# Side-chain swaps in an antibody Fv against Rof

This site on Rof, a transcriptional antiterminator from Gammaproteobacteria, mixes nonpolar and polar side chains along a helix, beside strands bearing acidic residues. A binder has to cover the nonpolar surface while replacing the hydrogen bonds that polar groups make with water.

Target sequence: MTDYRPISCALYSRYEVAILHRTPLRVRWRAADGVTHVETLTPEDLVTRDGEEFLVGHNGAGESRCLRLDRVATVPADAQASPA

Starting Fv: VH: DVQLQESGPSLVKPSQTLSLTCSVTGDSLSFRAWSWIRKFPGNRLEYMGYVLYDGETYYNPSLKSRISITRDTSKNQYYLDLNSVTTEDTATYYCANILLKYWGQGTLVTVSA VL: DIVLTQSPATLSVTPGNSVSLSCRASQSVRNNLHWYQQKSHESPRLLIKAASQLVSGIPSRFSGSGSGTDFTLSINSVETEDFGMYFCQQWSGYPGTFGGGTKLEIK

Predicted starting complex, target first:
Amino acid sequence: MTDYRPISCALYSRYEVAILHRTPLRVRWRAADGVTHVETLTPEDLVTRDGEEFLVGHNGAGESRCLRLDRVATVPADAQASPA
Amino acid sequence: DVQLQESGPSLVKPSQTLSLTCSVTGDSLSFRAWSWIRKFPGNRLEYMGYVLYDGETYYNPSLKSRISITRDTSKNQYYLDLNSVTTEDTATYYCANILLKYWGQGTLVTVSA
Amino acid sequence: DIVLTQSPATLSVTPGNSVSLSCRASQSVRNNLHWYQQKSHESPRLLIKAASQLVSGIPSRFSGSGSGTDFTLSINSVETEDFGMYFCQQWSGYPGTFGGGTKLEIK
């Protein structure tokens, strides 16, 4: 069984609005190698896969992202990556 | 599967309020943000507005203060109220999720004296 | 309001032939342009999102291209179930708007 914990419906709705308008989101997330990323993501979709929900998009460098919703945080536009 | 179904009167008199209900069943993802769209005679589509799960709304400026979209999450329903209708409000009304992927069947509302 | 102009208004085609439908925006919508199909007595169905992304479950004969102001929906080898109305839609501006539609009909 997955350890995925669904985010609030209110937060999910905010992701939907951002996808609708293609509004850039400043996000913090941690990669499998333990490195924390803080970057701007252009959101493209929300997908469900094997009982887990993901935010799909691209960053400013054109790199694809598929981020599990319970492991991503939106942060203020001026946020910088912090050492973990 | 997600299903949306519009209900309400098919005939409304000018100057009255058009009130419609959208009932949502199936996958709960559709309960997170909801919208209304209408299609006029002649195939012109108009996006009317949306309501988010937390009650925040967006309304098309063309509808000004005539429109209200509300929800009742305990019933899995959301509602359209359009005040002061004229014959120009005759259209097929659709409910849909905010990303316009899941649509209701549509209901024709005629505004006529 | 961003005006989406679709052309042609009606397109007659014999099944098996390929067609292209045009949508032009009055100002840039970047890639925030989507394509819908609506058959008689049915609700709109999303085909292409973000100008070129094929929606899961939509046949691969459908494709989309363009960015900015000029967009194209292409149908390779039209099948009889493809006849109906096609609409483009944008949410780059407020309000979101739809094009006037192209009717795809059998020749």
């Amino acid at each position: 069984m997955t350890d995925y914990r669904p985010i609030s419906c209110a937060l999910y709705s905010r992701y939907e609005v951002a996808i609708l308008h293609r509004t850039p989101l400043r996000v913090r997330w941690r990669a499998a190698d333990g490195v924390t990323h803080v970057e701007t993501l252009t959101p493209e979709d929300l997908v469900t896969r094997d009982g887990e929900e993901f935010l799909v998009g691209h960053n400013g460098a054109g790199e694809s992202r598929c981020l599990r919703l319970d492991r991503v945080a939106t942060v203020p536009a001026d946020a910088q990556a912090s050492p973990a | 599967d997600v299903q949306l179904q519009e209900s309400g009167p098919s005939l409304v008199k000018p100057s009255q309020t058009l009130s419609l209900t959208c009932s949502v069943t199936g996958d709960s993802l559709s309960f997170r943000a909801w919208s209304w769209i209408r299609k006029f005679p002649g195939n012109r589509l108009e996006y009317m507005g949306y309501v988010l799960y937390d009650g925040e709304t967006y309304y098309n400026p063309s509808l000004k203060s005539r429109i209200s979209i509300t929800r009742d999450t305990s019933k899995n329903q959301y509602y359209l109220d359009l005040n002061s209708v004229t014959t120009e409000d005759t259209a097929t009304y659709y409910c849909a999720n905010i990303l316009l992927k899941y649509w209701g069947q549509g209901t024709l509302v005629t505004v006529s004296a | 309001d961003i005006v989406l102009t679709q052309s042609p208004a009606t397109l007659s085609v014999t099944p098996g032939n390929s067609v292209s439908l045009s949508c032009r925006a009055s100002q840039s919508v970047r890639n925030n342009l989507h394509w819908y199909q609506q058959k008689s007595h049915e609700s709109p169905r999303l085909l292409i999102k973000a100008a070129s992304q094929l929606v899961s479950g939509i046949p691969s004969r459908f494709s989309g291209s363009g960015s900015g102001t000029d967009f194209t929906l292409s149908i390779n080898s039209v099948e009889t179930e493809d006849f109906g109305m096609y609409f483009c839609q944008q949410w780059s501006g407020y309000p979101g708007t739809f094009g006037g539609g192209t009717k795809l009909e059998i020749k």

Every structure and binding outcome here comes from prediction, and none from measurement. Numbering is sequential along each chain. Binder residues are marked heavy or light, and all others are Rof's. Each variant is compared with the template, the best design so far.

## Heavy leucine 99 to isoleucine, light asparagine 31 to threonine

Heavy Leu99 rests against Ile19 and Leu20, while light Asn31 grazes Arg22. With these swaps, predicted affinity falls sharply. No reliable pose emerges, so contacts cannot explain the loss.

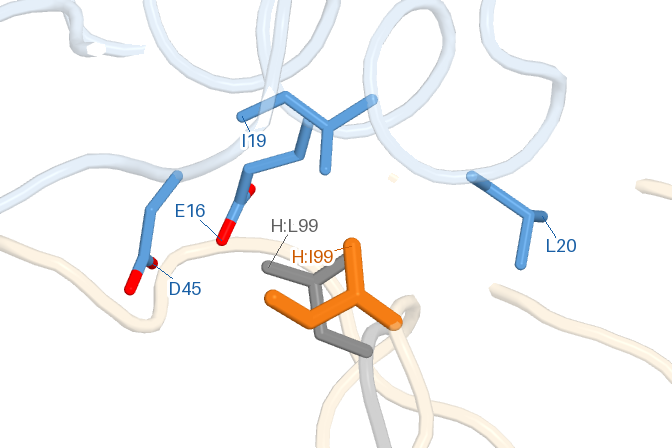
Heavy leucine 99 to isoleucine near Ile19 and Leu20, with the old side chain gray, the new one orange and target residues blue. These views use one predicted model apiece and draw its polar contacts as dashes; some don't hold up in repeat predictions, and the text doesn't count them.

## Heavy aspartate 54 to tyrosine, light tyrosine 94 to histidine

Heavy Asp54 just reaches Ala10, and light Tyr94 contacts and hydrogen-bonds to His21. Predicted binding after the swaps is about the same, so the template stays. Heavy Tyr54 lies against Ala10, while light His94 touches His21 without the hydrogen bond. Gains and losses may cancel.

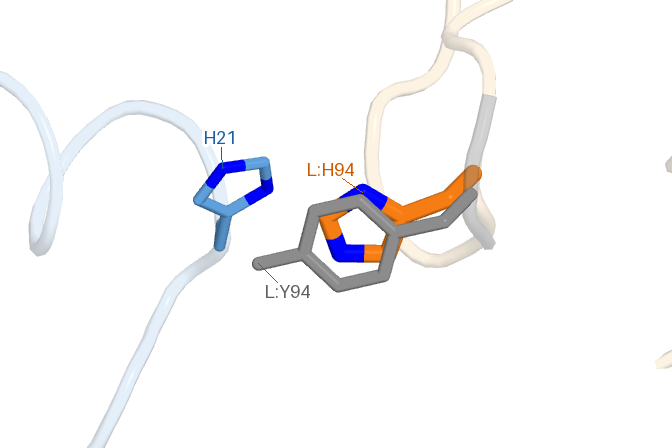
Light tyrosine 94 to histidine beside His21.

## Heavy alanine 33 to lysine, heavy isoleucine 98 to phenylalanine

Heavy Ala33 brushes Ser13 and Glu16, and heavy Ile98 sits against Glu16 and Leu20. When these swaps enter the template, modelled binding declines steeply. The pose is uncertain, but two larger side chains may crowd the helix.

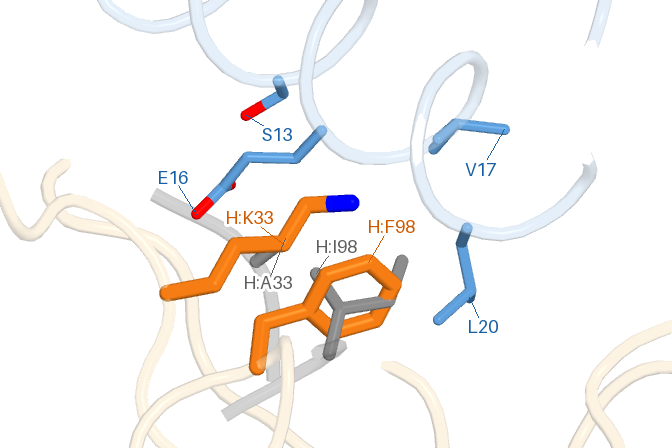
Heavy alanine 33 to lysine and isoleucine 98 to phenylalanine, with Ser13, Glu16 and Leu20.

## Light asparagine 32 to serine, light tyrosine 94 to glutamine

Light Asn32 hydrogen-bonds to the Leu20 backbone and leans on Arg22, while light Tyr94 bonds to His21. These swaps lower predicted affinity. Light Gln94 preserves the His21 bond, but light Ser32 only grazes Arg22, suggesting that serine is too short to reach the backbone.

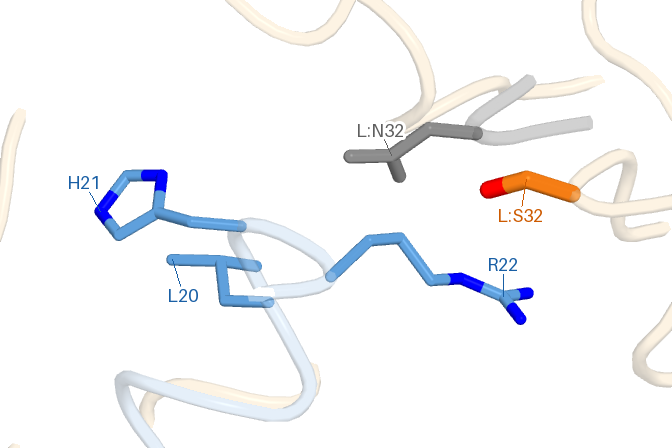
Light asparagine 32 to serine near Leu20, His21 and Arg22.

## Heavy lysine 101 to tyrosine, light glutamine 53 to glutamate

Heavy Lys101 has no lasting target contact, and light Gln53 skims Glu44. Predicted binding after the swaps is stronger, and this variant becomes the template. Heavy Tyr101 meets Asp45 and hydrogen-bonds to it, and backbone hydrogen bonds appear elsewhere with Ser13 and Glu16. These gains may outweigh repulsion between light Glu53 and Glu44, though neither swap is tested alone.

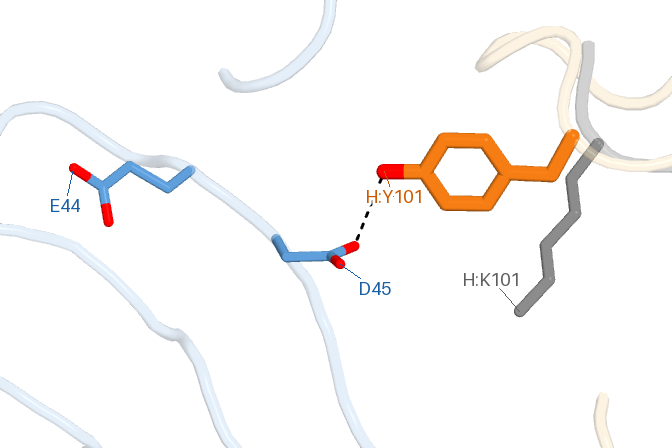
Heavy lysine 101 to tyrosine near Glu44 and Asp45.

## Heavy tyrosine 101 to tryptophan

Heavy Tyr101 engages Asp45 through packing and a hydrogen bond. When tryptophan is introduced, computed binding declines greatly. Packing survives, but that bond disappears, as do two backbone bonds elsewhere. The bulkier ring, lacking a hydroxyl, probably suits Asp45 less well.

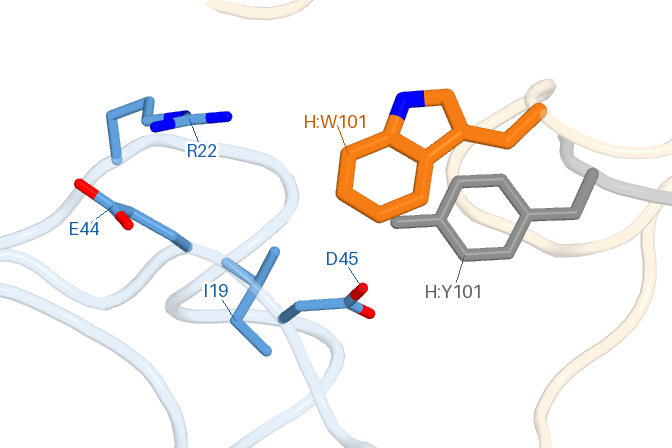
Heavy tyrosine 101 to tryptophan near Ile19, Glu44 and Asp45.

## Heavy tyrosine 53 to arginine

Heavy Tyr53 covers Cys9 and Ala10 and makes a backbone hydrogen bond with Ser13. Through this swap predicted affinity rises, giving a new template. Heavy Arg53 lies along Cys9 and Tyr12, makes backbone bonds with Ser13 and Glu16, and forms a salt bridge with target Glu53. Its long stem and charged tip seem to serve helix and strand together.

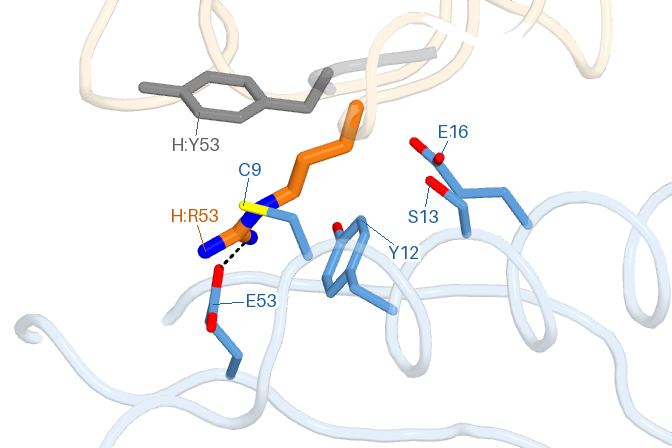
Heavy tyrosine 53 to arginine near Cys9, Tyr12 and target Glu53, with the old binder overlaid on the new pose.

## Heavy leucine 52 to isoleucine, heavy aspartate 54 to serine

Heavy Leu52 contacts Ser13, Glu16 and Val17. Heavy Asp54 now nestles against Cys9, Ala10 and Ser13, hydrogen-bonding to the last. Predicted binding after the swaps is much weaker. The pose shifts, heavy Ile52 retains only Ser13, and heavy Ser54 disengages, so this loop probably helps seat the binder.

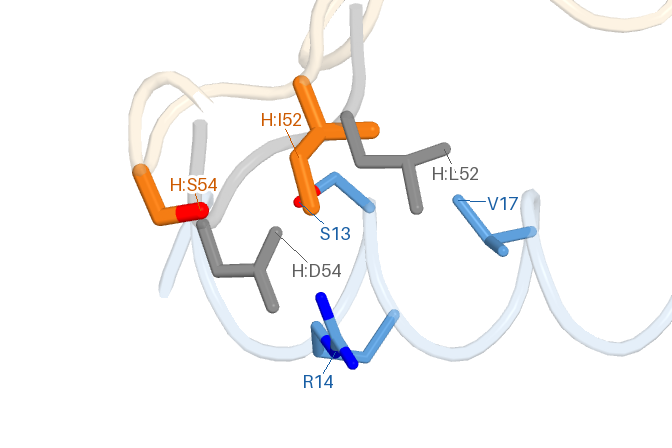
Heavy leucine 52 to isoleucine and aspartate 54 to serine near Ser13 and Val17, with the old binder overlaid on the new pose.

## Heavy aspartate 54 to glutamate

Heavy Asp54 makes both backbone and side-chain hydrogen bonds with Ser13. When glutamate takes its place, modelled binding declines sharply. Charge and packing remain, but the side-chain bond is lost. The extra methylene likely misplaces the carboxylate.

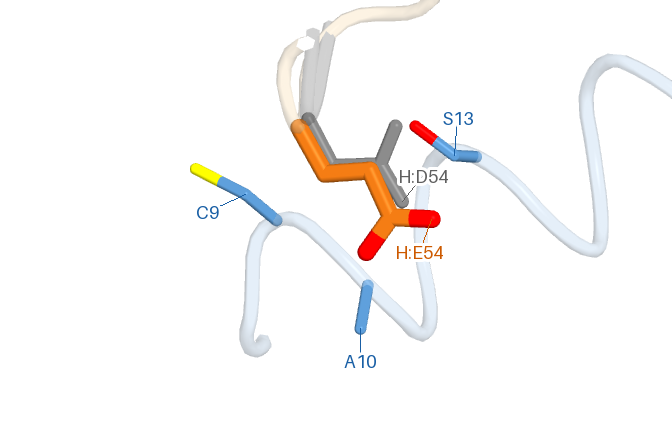
Heavy aspartate 54 to glutamate beside Cys9, Ala10 and Ser13.

## Heavy phenylalanine 31 to arginine, light valine 55 to alanine

Heavy Phe31 brushes Tyr12 and Glu16, while light Val55 has no stable target contact. With both swaps, predicted affinity rises, and both join the template. Heavy Arg31 only skims Tyr12, light Ala55 stays clear, and some contacts elsewhere lapse. The contacts leave the gain unexplained.

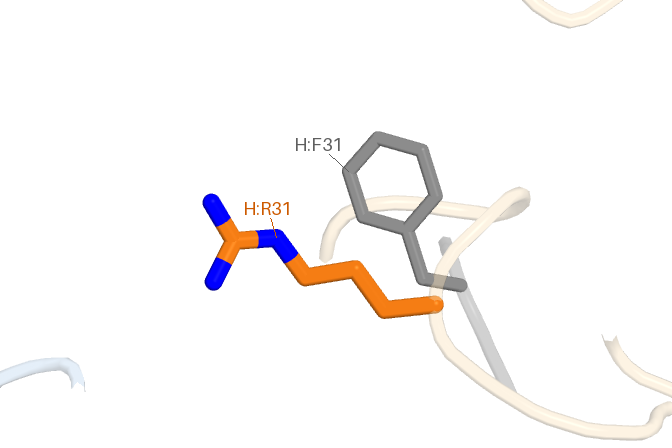
Heavy phenylalanine 31 to arginine, with no target residue near enough to draw.

## Heavy arginine 53 to tyrosine

Heavy Arg53 spans the helix and target Glu53. Predicted binding after this reversal is far weaker. Heavy Tyr53 touches only Cys9, and heavy Asp54 loses its Ser13 bonds. Heavy Arg31 takes over the salt bridge, which suggests that charge pairing alone cannot replace the helix contacts.

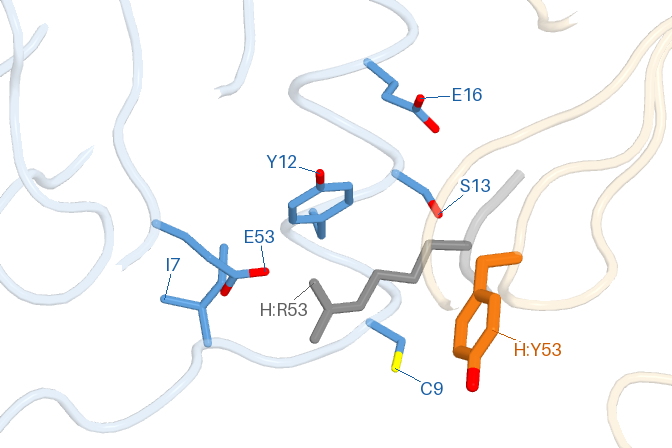
Heavy arginine 53 to tyrosine near Cys9, Ser13 and target Glu53.

## Heavy aspartate 54 to leucine

Heavy Asp54 touches Cys9 and Ala10 and bonds to Ser13. When leucine enters the template, computed binding declines steeply. Heavy Leu54 keeps Cys9 and Ala10 but loses Ser13. In this pose, nonpolar packing appears a poor substitute for those hydrogen bonds.

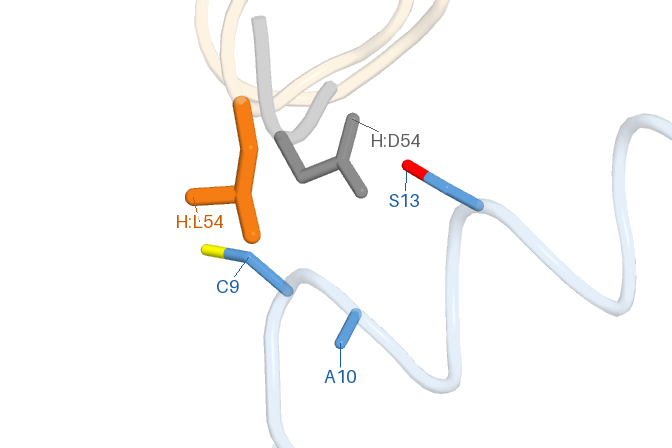
Heavy aspartate 54 to leucine beside Cys9, Ala10 and Ser13.

## Light glutamate 53 to aspartate

Light Glu53 sits near the similarly charged Glu44. With this swap, predicted affinity holds roughly steady, and the template is kept. Light Asp53 makes no persistent contact, so the repulsion it removes is probably minor.

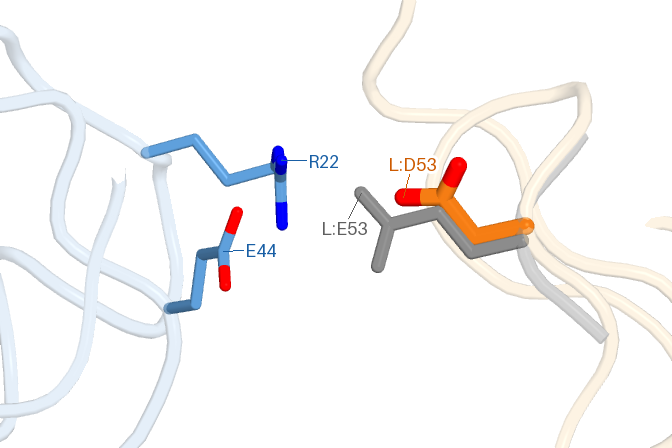
Light glutamate 53 to aspartate near Arg22 and Glu44.

## Heavy arginine 32 to tyrosine, light tyrosine 94 to histidine

Heavy Arg32 hydrogen-bonds to Tyr12, as light Tyr94 does to His21. Modelled binding after the swaps is much weaker. Light His94 keeps the His21 bond here, whereas heavy Tyr32 merely grazes Tyr12 and Glu16. Losing the arginine is a plausible cause, though this pair cannot establish it.

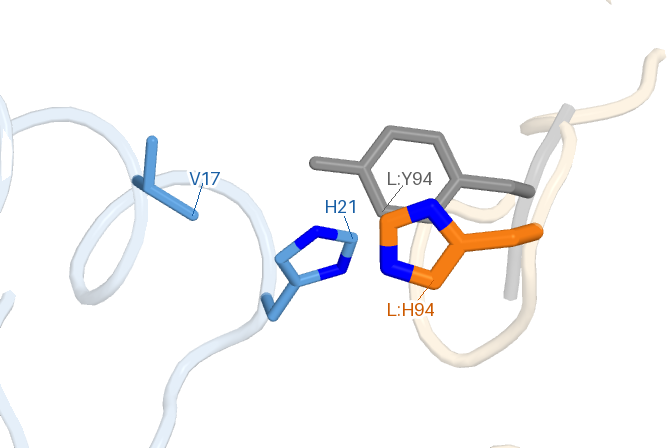
Light tyrosine 94 to histidine near Val17 and His21.

## Heavy leucine 99 to lysine, heavy tyrosine 101 to leucine

Heavy Leu99 contacts Ile19, Leu20 and Asp45, while heavy Tyr101 now only brushes Glu44 and Asp45. When both swaps are introduced, predicted binding declines greatly. Heavy Lys99 keeps Ile19 and forms a salt bridge with Asp45 but leaves Leu20, and heavy Leu101 loses touch. The bridge apparently cannot repay the lost contacts.

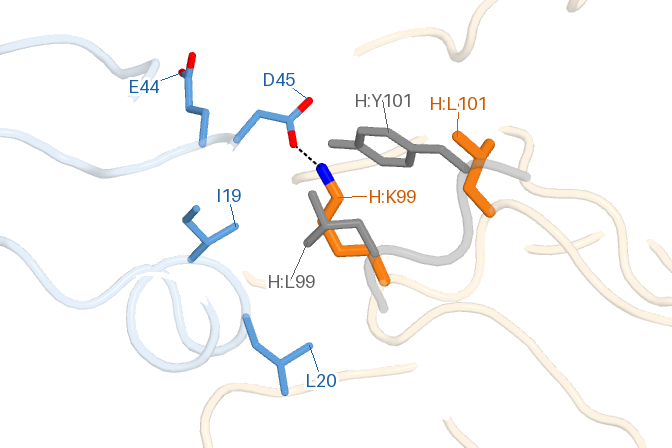
Heavy leucine 99 to lysine and tyrosine 101 to leucine, with Ile19, Leu20 and Asp45.

## Heavy leucine 99 to glutamate, light asparagine 32 to threonine

Heavy Leu99 covers Ile19, Leu20 and Asp45. Light Asn32 bonds to the backbones of Leu20 and His21 and leans on Arg22. With these swaps, predicted affinity falls sharply, and no dependable pose remains. A carboxylate may be unwelcome between nonpolar residues and Asp45, and threonine lacks asparagine's amide.

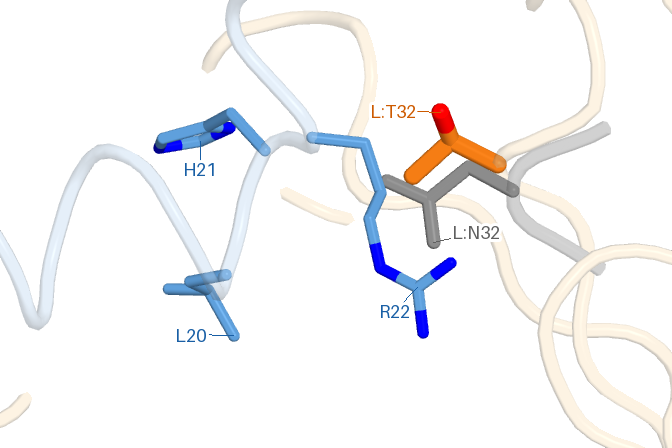
Light asparagine 32 to threonine near Leu20, His21 and Arg22.

## The resulting design and what Rof wants

The best design carries heavy phenylalanine 31 to arginine, tyrosine 53 to arginine and lysine 101 to tyrosine, plus light glutamine 53 to glutamate and valine 55 to alanine. It is predicted to bind far better than the start, with a confidently modelled interface.

Final Fv: VH: DVQLQESGPSLVKPSQTLSLTCSVTGDSLSRRAWSWIRKFPGNRLEYMGYVLRDGETYYNPSLKSRISITRDTSKNQYYLDLNSVTTEDTATYYCANILLYYWGQGTLVTVSA VL: DIVLTQSPATLSVTPGNSVSLSCRASQSVRNNLHWYQQKSHESPRLLIKAASELASGIPSRFSGSGSGTDFTLSINSVETEDFGMYFCQQWSGYPGTFGGGTKLEIK

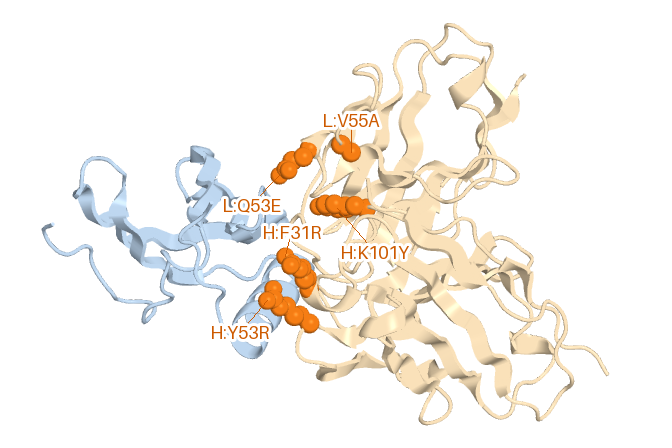
The final complex, with Rof pale blue, the binder pale orange and side chains changed from the start as orange spheres.

Along the helix from Cys9 to Val17, the predictions favor heavy Arg53, reaching to target Glu53, and heavy Asp54, bonded to Ser13. Heavy position 54 accepts tyrosine in an early paired swap, but once it engages Ser13, even glutamate is costly. At heavy 101, near Asp45, tyrosine is favored over tryptophan.

Paired swaps give less direct support for heavy Leu52 against Val17, aliphatic heavy Ile98 and Leu99 over Leu20, a small heavy Ala33, and hydrogen bonds from heavy Arg32 and light Asn32. Light Trp91, never varied, and light Tyr94 supply aromatic contacts to His21, while light position 53 accepts either acid.

The predictions argue against adding bulk at heavy 33 and 98 together, putting charge at heavy 99, or shortening light Asn32. Even conservative swaps deserve caution, since both variants containing a leucine to isoleucine change are predicted to bind far more weakly.